# Nanobody design review: a Vecturithrix granuli nucleotidyl transferase domain

The target is the polymerase nucleotidyl transferase domain-containing protein from Vecturithrix granuli.

Target sequence: MPDTLTILRELKQLLQAHFPGDIQDVVLFGSQAAGSARKDSDYDVLIVLKRDYTWKRKKALRYVCYDIGLKYDIFLDIKIISFNELHYTIQGKNPVFIQALEHGVFA

Starting nanobody, numbered sequentially along the chain: QVQLVESGGRLVQTGGSLRLSCAASGDTSNLYEMGWFRQAPGKEREFVAAIEWSTGILYYADSVAGRFTISRDNAKNTVALQMNSLKPEDTAIYYCAAEVRGRYGSYYDYWGQGTQVTVSS

Predicted structure:
Amino acid sequence: MPDTLTILRELKQLLQAHFPGDIQDVVLFGSQAAGSARKDSDYDVLIVLKRDYTWKRKKALRYVCYDIGLKYDIFLDIKIISFNELHYTIQGKNPVFIQALEHGVFA
Amino acid sequence: QVQLVESGGRLVQTGGSLRLSCAASGDTSNLYEMGWFRQAPGKEREFVAAIEWSTGILYYADSVAGRFTISRDNAKNTVALQMNSLKPEDTAIYYCAAEVRGRYGSYYDYWGQGTQVTVSS
Repeated sequence: MPDTLTILRELKQLLQAHFPGDIQDVVLFGSQAAGSARKDSDYDVLIVLKRDYTWKRKKALRYVCYDIGLKYDIFLDIKIISFNELHYTIQGKNPVFIQALEHGVFA
Repeated sequence: QVQLVESGGRLVQTGGSLRLSCAASGDTSNLYEMGWFRQAPGKEREFVAAIEWSTGILYYADSVAGRFTISRDNAKNTVALQMNSLKPEDTAIYYCAAEVRGRYGSYYDYWGQGTQVTVSS
């Protein structure tokens, strides 16, 4: 199995291929990013999009991520936010996004 | 396995309000998202509203934004859809849906039986 950063970079590349021009950041956070993860711990991943998105597009993004999860036999816990939501709405005040961007590992 | 049961659908007048409820039961420890879809006669099922379980982020279709509100009961695995300013085009069977985390990167979608909403002119 490749190391975590290699998997994260593969995920970003796959997302960029399916959603050209829309993927701003792919960030690993939580215990896997902190190096405190137990075996079989979830991989918490934040995806920051450049554009606002519909519910249907969010599901399409998640399905691409699930393919990586199946490939490497890992559980990806995917969170998605747009640049506008992050910087200009109350959604950006959610601690999960703040901590991910402050302490996470960027692809 | 997860079971979803909708309730609250009925006949209402144009301009009226209605609240739908959906209770999730069974293996609900891995709920990822819950929401509402609707299907009018002769049309494809369409998205109405959803709430992401871990972040609380809300999603609405453009056709209902500002009129419908999705909410969850934090003490129970229940979602509600408050529908205000109802129009005849809101007439449909409303389905509750859930996405549930599986193991090893798998996810499953579950659907309720539907509840009929009819908006009379």

Every structure and every effect on binding here comes from computation, not experiment.

## 1. S106->G

The predicted consequence of S106->G, in the binder's CDR3, is stronger binding. The serine has no stable partner, and the glycine only grazes target K59 and Y66. So little contact suggests that the benefit comes from backbone freedom, which may help the loop settle. The edit is carried forward.

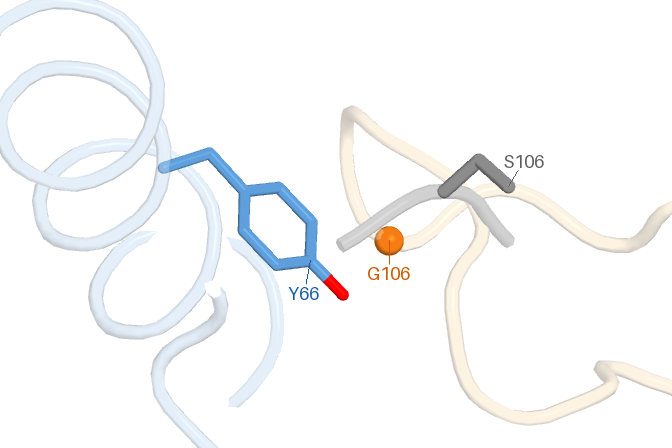
S106->G near target Y66, with the old binder laid onto the new pose (old side chain gray, new orange, target residues blue). Only one of the repeated predictions is pictured each time, with dashes for its possible hydrogen bonds; the discussion ignores those that don't recur across predictions.

## 2. I57->F and E99->L

With I57->F in CDR2 and E99->L in CDR3, the modelled grip is far looser than before. Binder I57 normally rests against target Q91 and F97, while E99 forms salt bridges with target K59 and R62. The variant cannot be placed reliably. Added bulk or lost charge could each be responsible.

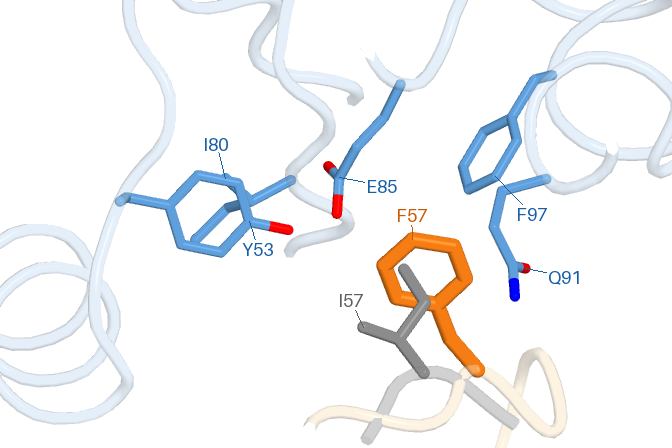
I57->F with target Y53, I80, E85, Q91 and F97.

## 3. T55->V and V100->L

Pairing T55->V in CDR2 with V100->L in CDR3 impairs predicted binding. Valine replaces threonine's hydroxyl with a methyl and shifts from target F97 to K79 and V96. Binder position 100 makes no lasting contact either way. Elsewhere, binder I57 leaves target Q91 and binder Y59 loses its hydrogen bond to target Y53, suggesting that CDR2 is displaced.

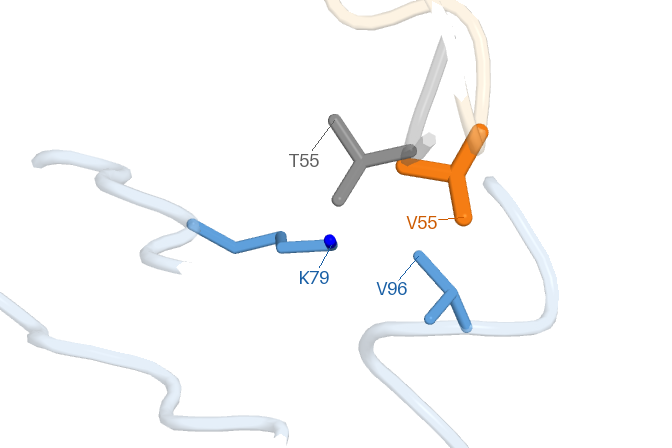
T55->V near target K79 and V96, with the old binder laid onto the new pose.

## 4. E33->F

The E33->F variant, edited in CDR1, is one to drop: it is expected to bind far worse. The glutamate hydrogen-bonds to target W55 and pairs with target K58 and K59. Phenylalanine can form neither kind of bond, and no trustworthy binding pose emerges.

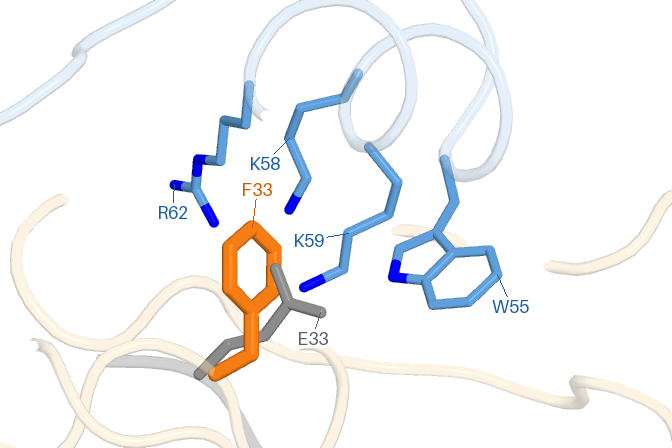
E33->F laid onto the earlier design's pose, with target W55, K58, K59 and R62.

## 5. V100->R

The V100->R variant is predicted to bind more tightly than the best design so far. Neither valine nor arginine at this CDR3 position holds a contact with the target, so the contacts do not explain the gain. The edit is kept alongside S106->G.

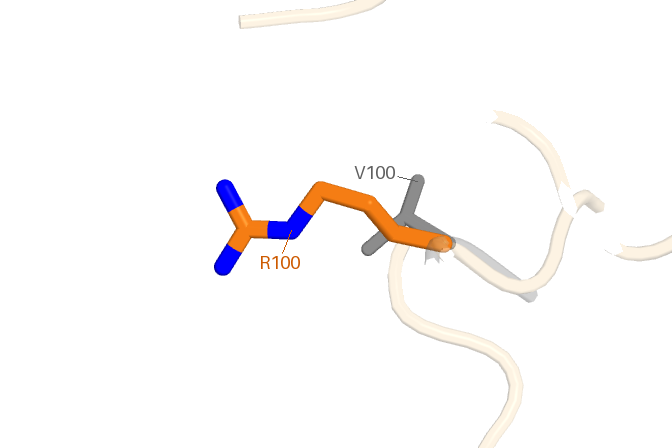
V100->R, with no target residue close enough to draw.

## 6. T55->V and G102->M

The computed consequence of T55->V with G102->M is greatly weakened binding. In the best design so far, binder T55 lies against target K79 and F97 and makes a backbone hydrogen bond to target N94. Valine keeps only the F97 contact. In CDR3, methionine touches the target as lightly as glycine does. This design cannot separate their effects.

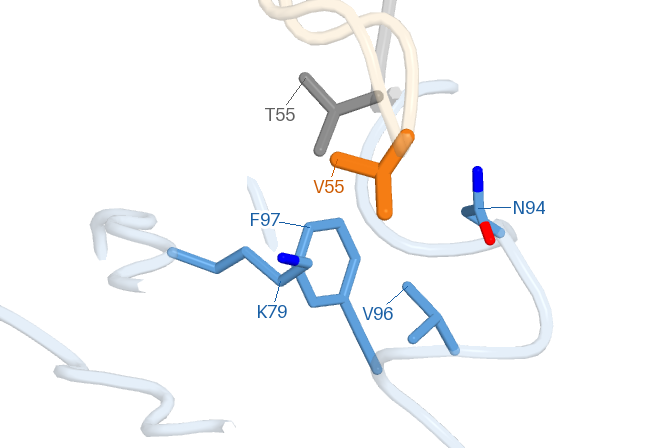
T55->V with target K79, N94, V96 and F97.

## 7. N30->S and T55->V

With N30->S and T55->V, the predicted hold on the target is much looser. Binder position 30, in CDR1, has no steady partner before or after. Binder V55 retains target K79 and N94 but trades F97 for V96, making it the likelier cause.

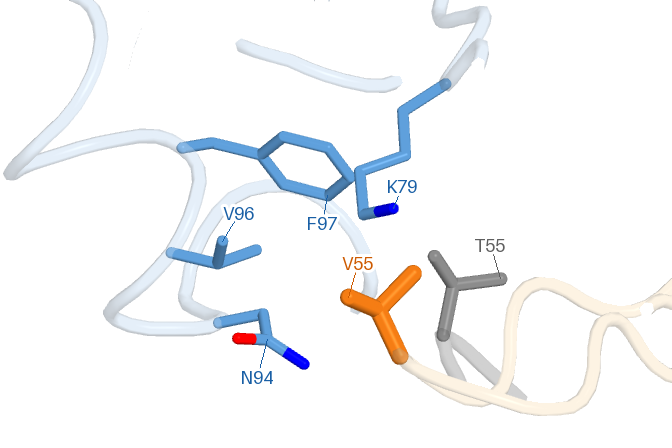
T55->V beside target K79, N94, V96 and F97.

## 8. T55->V

On its own, T55->V severely impairs modelled binding. The valine meets target V96 and gives up K79, N94 and F97. Binder I57 and Y59 lose the same contacts as in design 3, and binder E52 approaches the like-charged target D77. Valine is nearly threonine's shape, so the hydroxyl probably matters to how CDR2 sits.

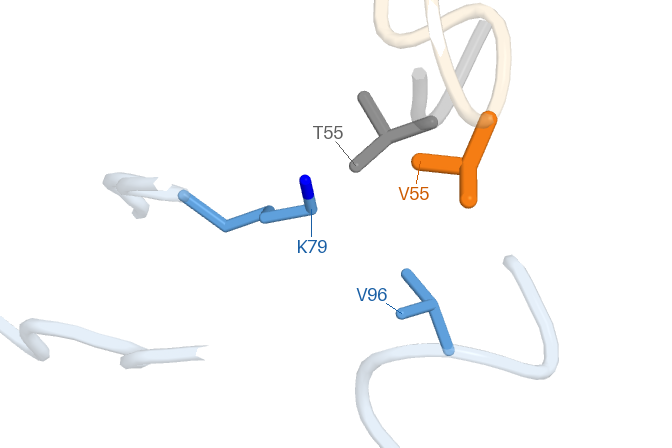
T55->V with target K79 and V96, the old binder overlaid on the new pose.

## 9. E33->Q

The E33->Q variant is set aside, with far worse predicted binding. Binder E33 hydrogen-bonds to target W55 and forms a salt bridge with target K58. Glutamine has a similar size and can still hydrogen-bond, yet the variant finds no dependable pose. This points to the negative charge as the essential feature.

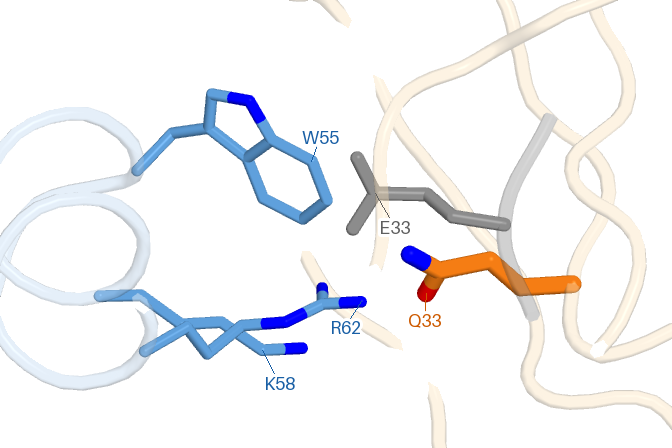
E33->Q with target W55, K58 and R62.

## 10. G102->L and Y108->T

The variant with G102->L and Y108->T, both in CDR3, is expected to bind much less tightly than the best design so far. Leucine merely brushes target F75, while threonine loses the tyrosine's packing against target W55. Binder R103 also loses its salt bridge to target D73, and binder Y104 leaves target L70, so the disturbance appears to spread along the loop.

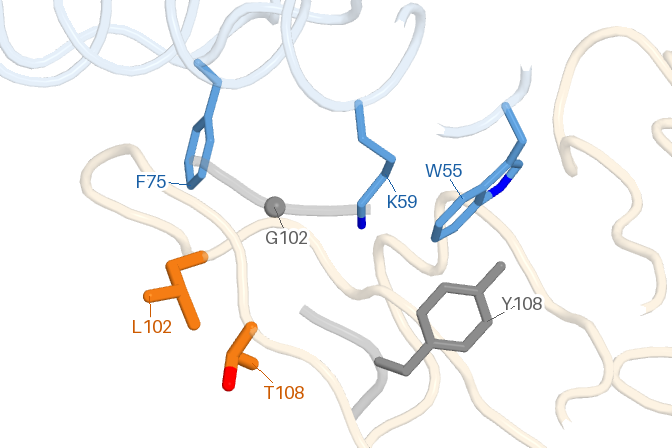
G102->L and Y108->T with target W55, K59 and F75.

## 11. T55->Y

The predicted result of T55->Y is much weaker binding. Tyrosine keeps target K79 and N94 and reaches F29 and V96, but loses F97. Binder E33 and Y59 lose their hydrogen bonds to target W55 and Y53, respectively. A hydroxyl alone seems insufficient here: the side chain probably has to be small as well.

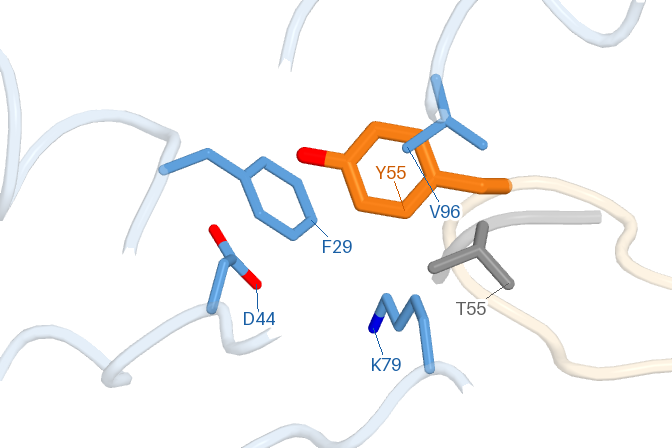
T55->Y with target F29, D44, K79 and V96, the old binder laid onto the new pose.

## 12. T55->N and R103->S

With T55->N and R103->S, the computed grip is looser than before. Asparagine only skims target Q91, N94 and F97, and serine gives up the arginine's salt bridge to target D73. Binder Y104 and Y108 gain contacts, apparently without making up the difference. Either edit could account for the loss.

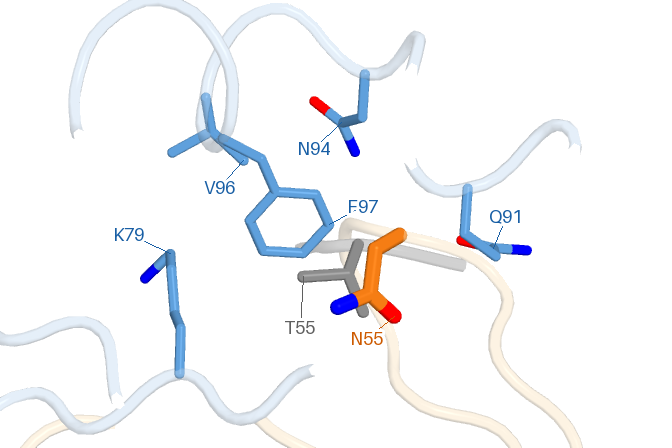
T55->N with target K79, Q91, N94, V96 and F97.

## 13. G102->Y and Y108->V

Combining G102->Y with Y108->V sharply impairs predicted binding. The new tyrosine only grazes target F75, and valine loses the contact with target W55. As in design 10, removing the ring of binder Y108 is a plausible cause, but both designs also alter position 102.

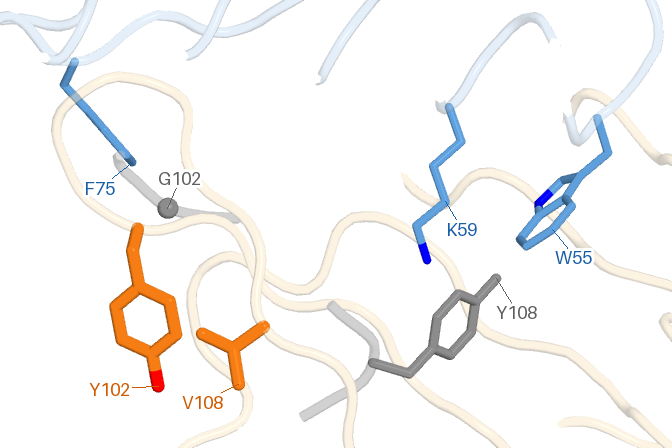
G102->Y and Y108->V with target W55, K59 and F75.

## 14. G102->M and Y107->K

The variant with G102->M and Y107->K is a keeper, predicted to bind better. Methionine lightly touches target F75, and binder position 107 exchanges a glancing contact with target K59 for one with Y63. These faint contacts do not explain the gain, and neither edit can take sole credit. Both are carried forward.

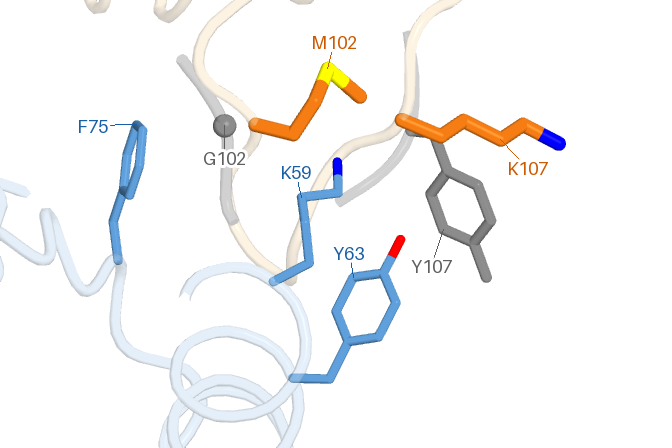
G102->M and Y107->K with target K59, Y63 and F75.

## 15. Y59->V

The Y59->V variant, edited in CDR2, is expected to bind less tightly than the best design so far. The tyrosine hydrogen-bonds to target Y53 and lies against target Y53, W55 and K58. Valine keeps only W55, probably because it lacks the ring's reach and the hydroxyl.

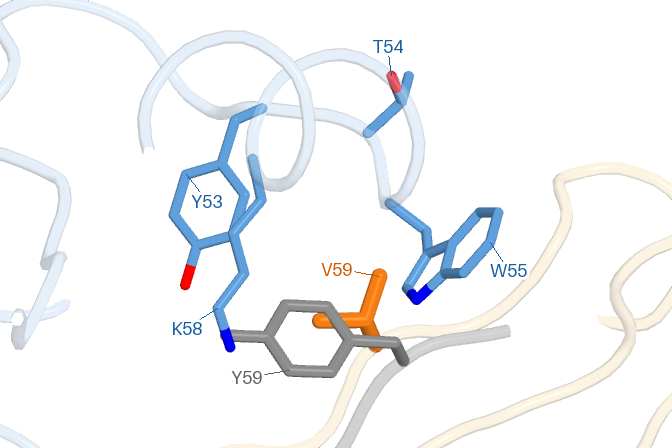
Y59->V with target Y53, T54, W55 and K58.

## 16. E33->F

On the updated binder, the modelled consequence of E33->F is again far weaker binding. The glutamate that holds target W55 and K58 is gone, and no reliable pose remains. The CDR3 edits gained since design 4 do not compensate.

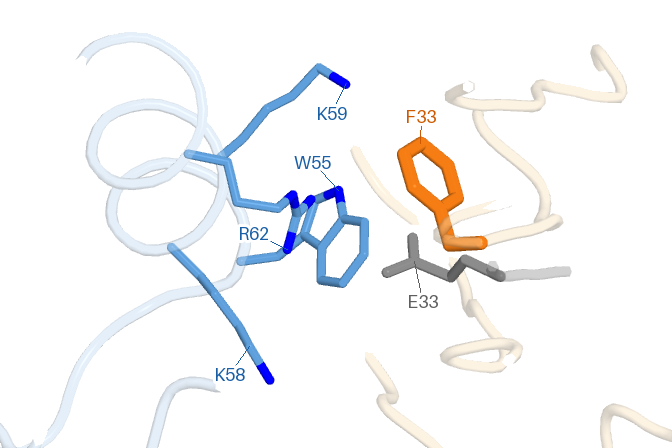
E33->F beside target W55, K58, K59 and R62.

## 17. E33->Q

The E33->Q variant's predicted grip is far looser than that of the best design so far. Its placement is uncertain, as in design 9, which supports the inference that a neutral amide cannot replace the carboxylate facing target K58.

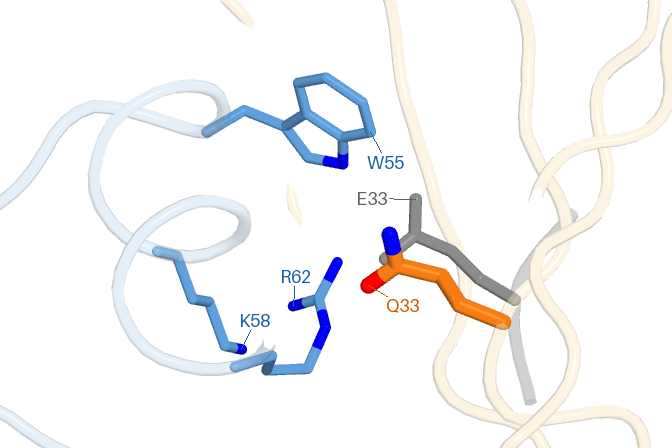
E33->Q beside target W55, K58 and R62.

## 18. E52->Y and M102->G

Together, E52->Y and M102->G greatly impair computed binding. The first puts a bulky neutral ring where CDR2 has a salt bridge to target K58. The second undoes part of design 14, removing a side chain that grazes target F75. The lost charge is a reasonable suspect, but no credible pose is available to support that.

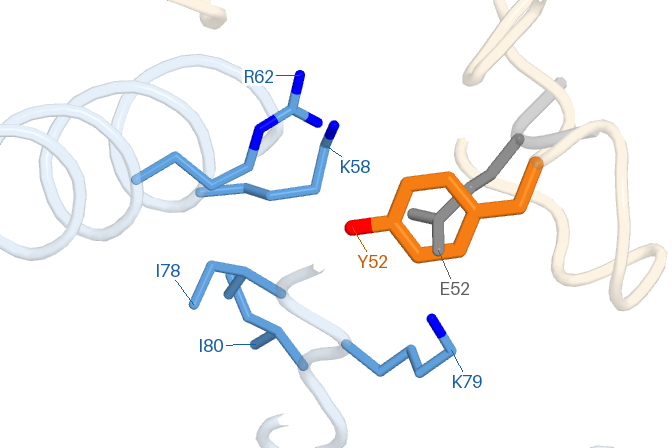
E52->Y with target K58, R62, I78, K79 and I80.

## 19. Y59->E and G105->Y

The variant with Y59->E and G105->Y is dropped, with far worse predicted binding and no settled pose. Glutamate removes the ring that covers target Y53, W55 and K58. Tyrosine replaces a CDR3 glycine that brushes target Y66, and may crowd or stiffen the loop. Their shares of the loss are unknown.

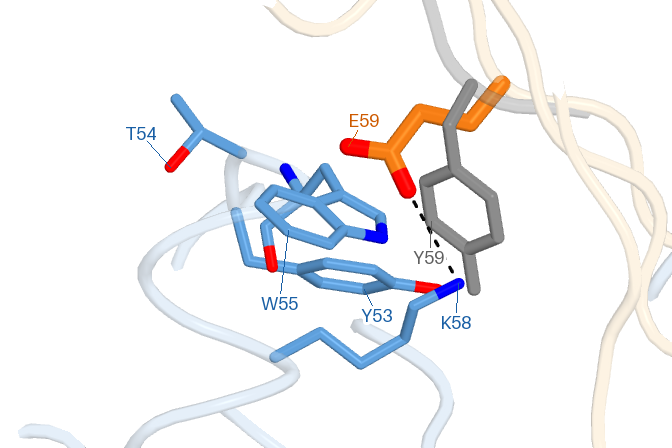
Y59->E with target Y53, T54, W55 and K58.

## The resulting nanobody

Design 14 is the best overall. It carries V100->R, G102->M, S106->G and Y107->K, all in CDR3, and is predicted to bind far better than the start, with a confidently modelled interface.

Final sequence: QVQLVESGGRLVQTGGSLRLSCAASGDTSNLYEMGWFRQAPGKEREFVAAIEWSTGILYYADSVAGRFTISRDNAKNTVALQMNSLKPEDTAIYYCAAERRMRYGGKYDYWGQGTQVTVSS

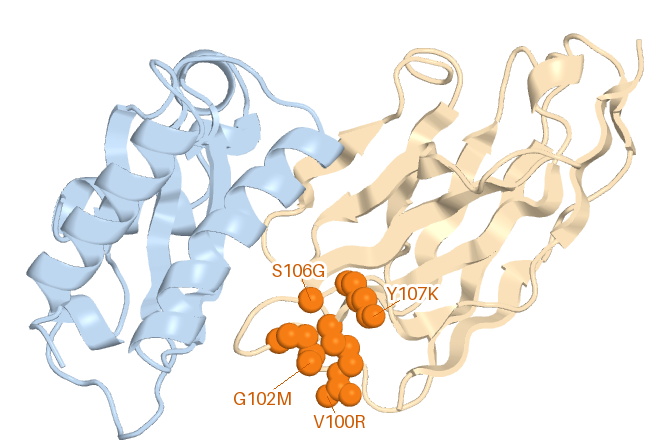
The final complex, with the target pale blue, the binder pale orange and side chains that differ from the start as orange spheres.

## What this target wants from a binder

The predictions favor aromatic side chains around target W55, supplied by binder F37 and F47 in the framework and by Y59 and Y108. Binder Y59 also hydrogen-bonds to target Y53. Beside target F97, they favor a small, polar threonine at binder position 55, with I57 packing alongside.

They also favor complementary charges. Binder E33 and E52 pair with target K58, while binder E99 and Y32 engage target R62. On the acidic patch, binder R101 pairs with target D42 and D77, and binder R103 with target D73. Both arginines rest on target F75, and binder Y104 covers target G69, L70 and D73.

Single edits argue against neutralizing binder E33, making T55 nonpolar or bulky, and shrinking Y59. Paired edits suggest, less firmly, preserving binder E52, I57, E99, R103, G105 and Y108. The predicted gains all come from CDR3 positions with little or no direct contact, while the main charged and aromatic anchors stay in place.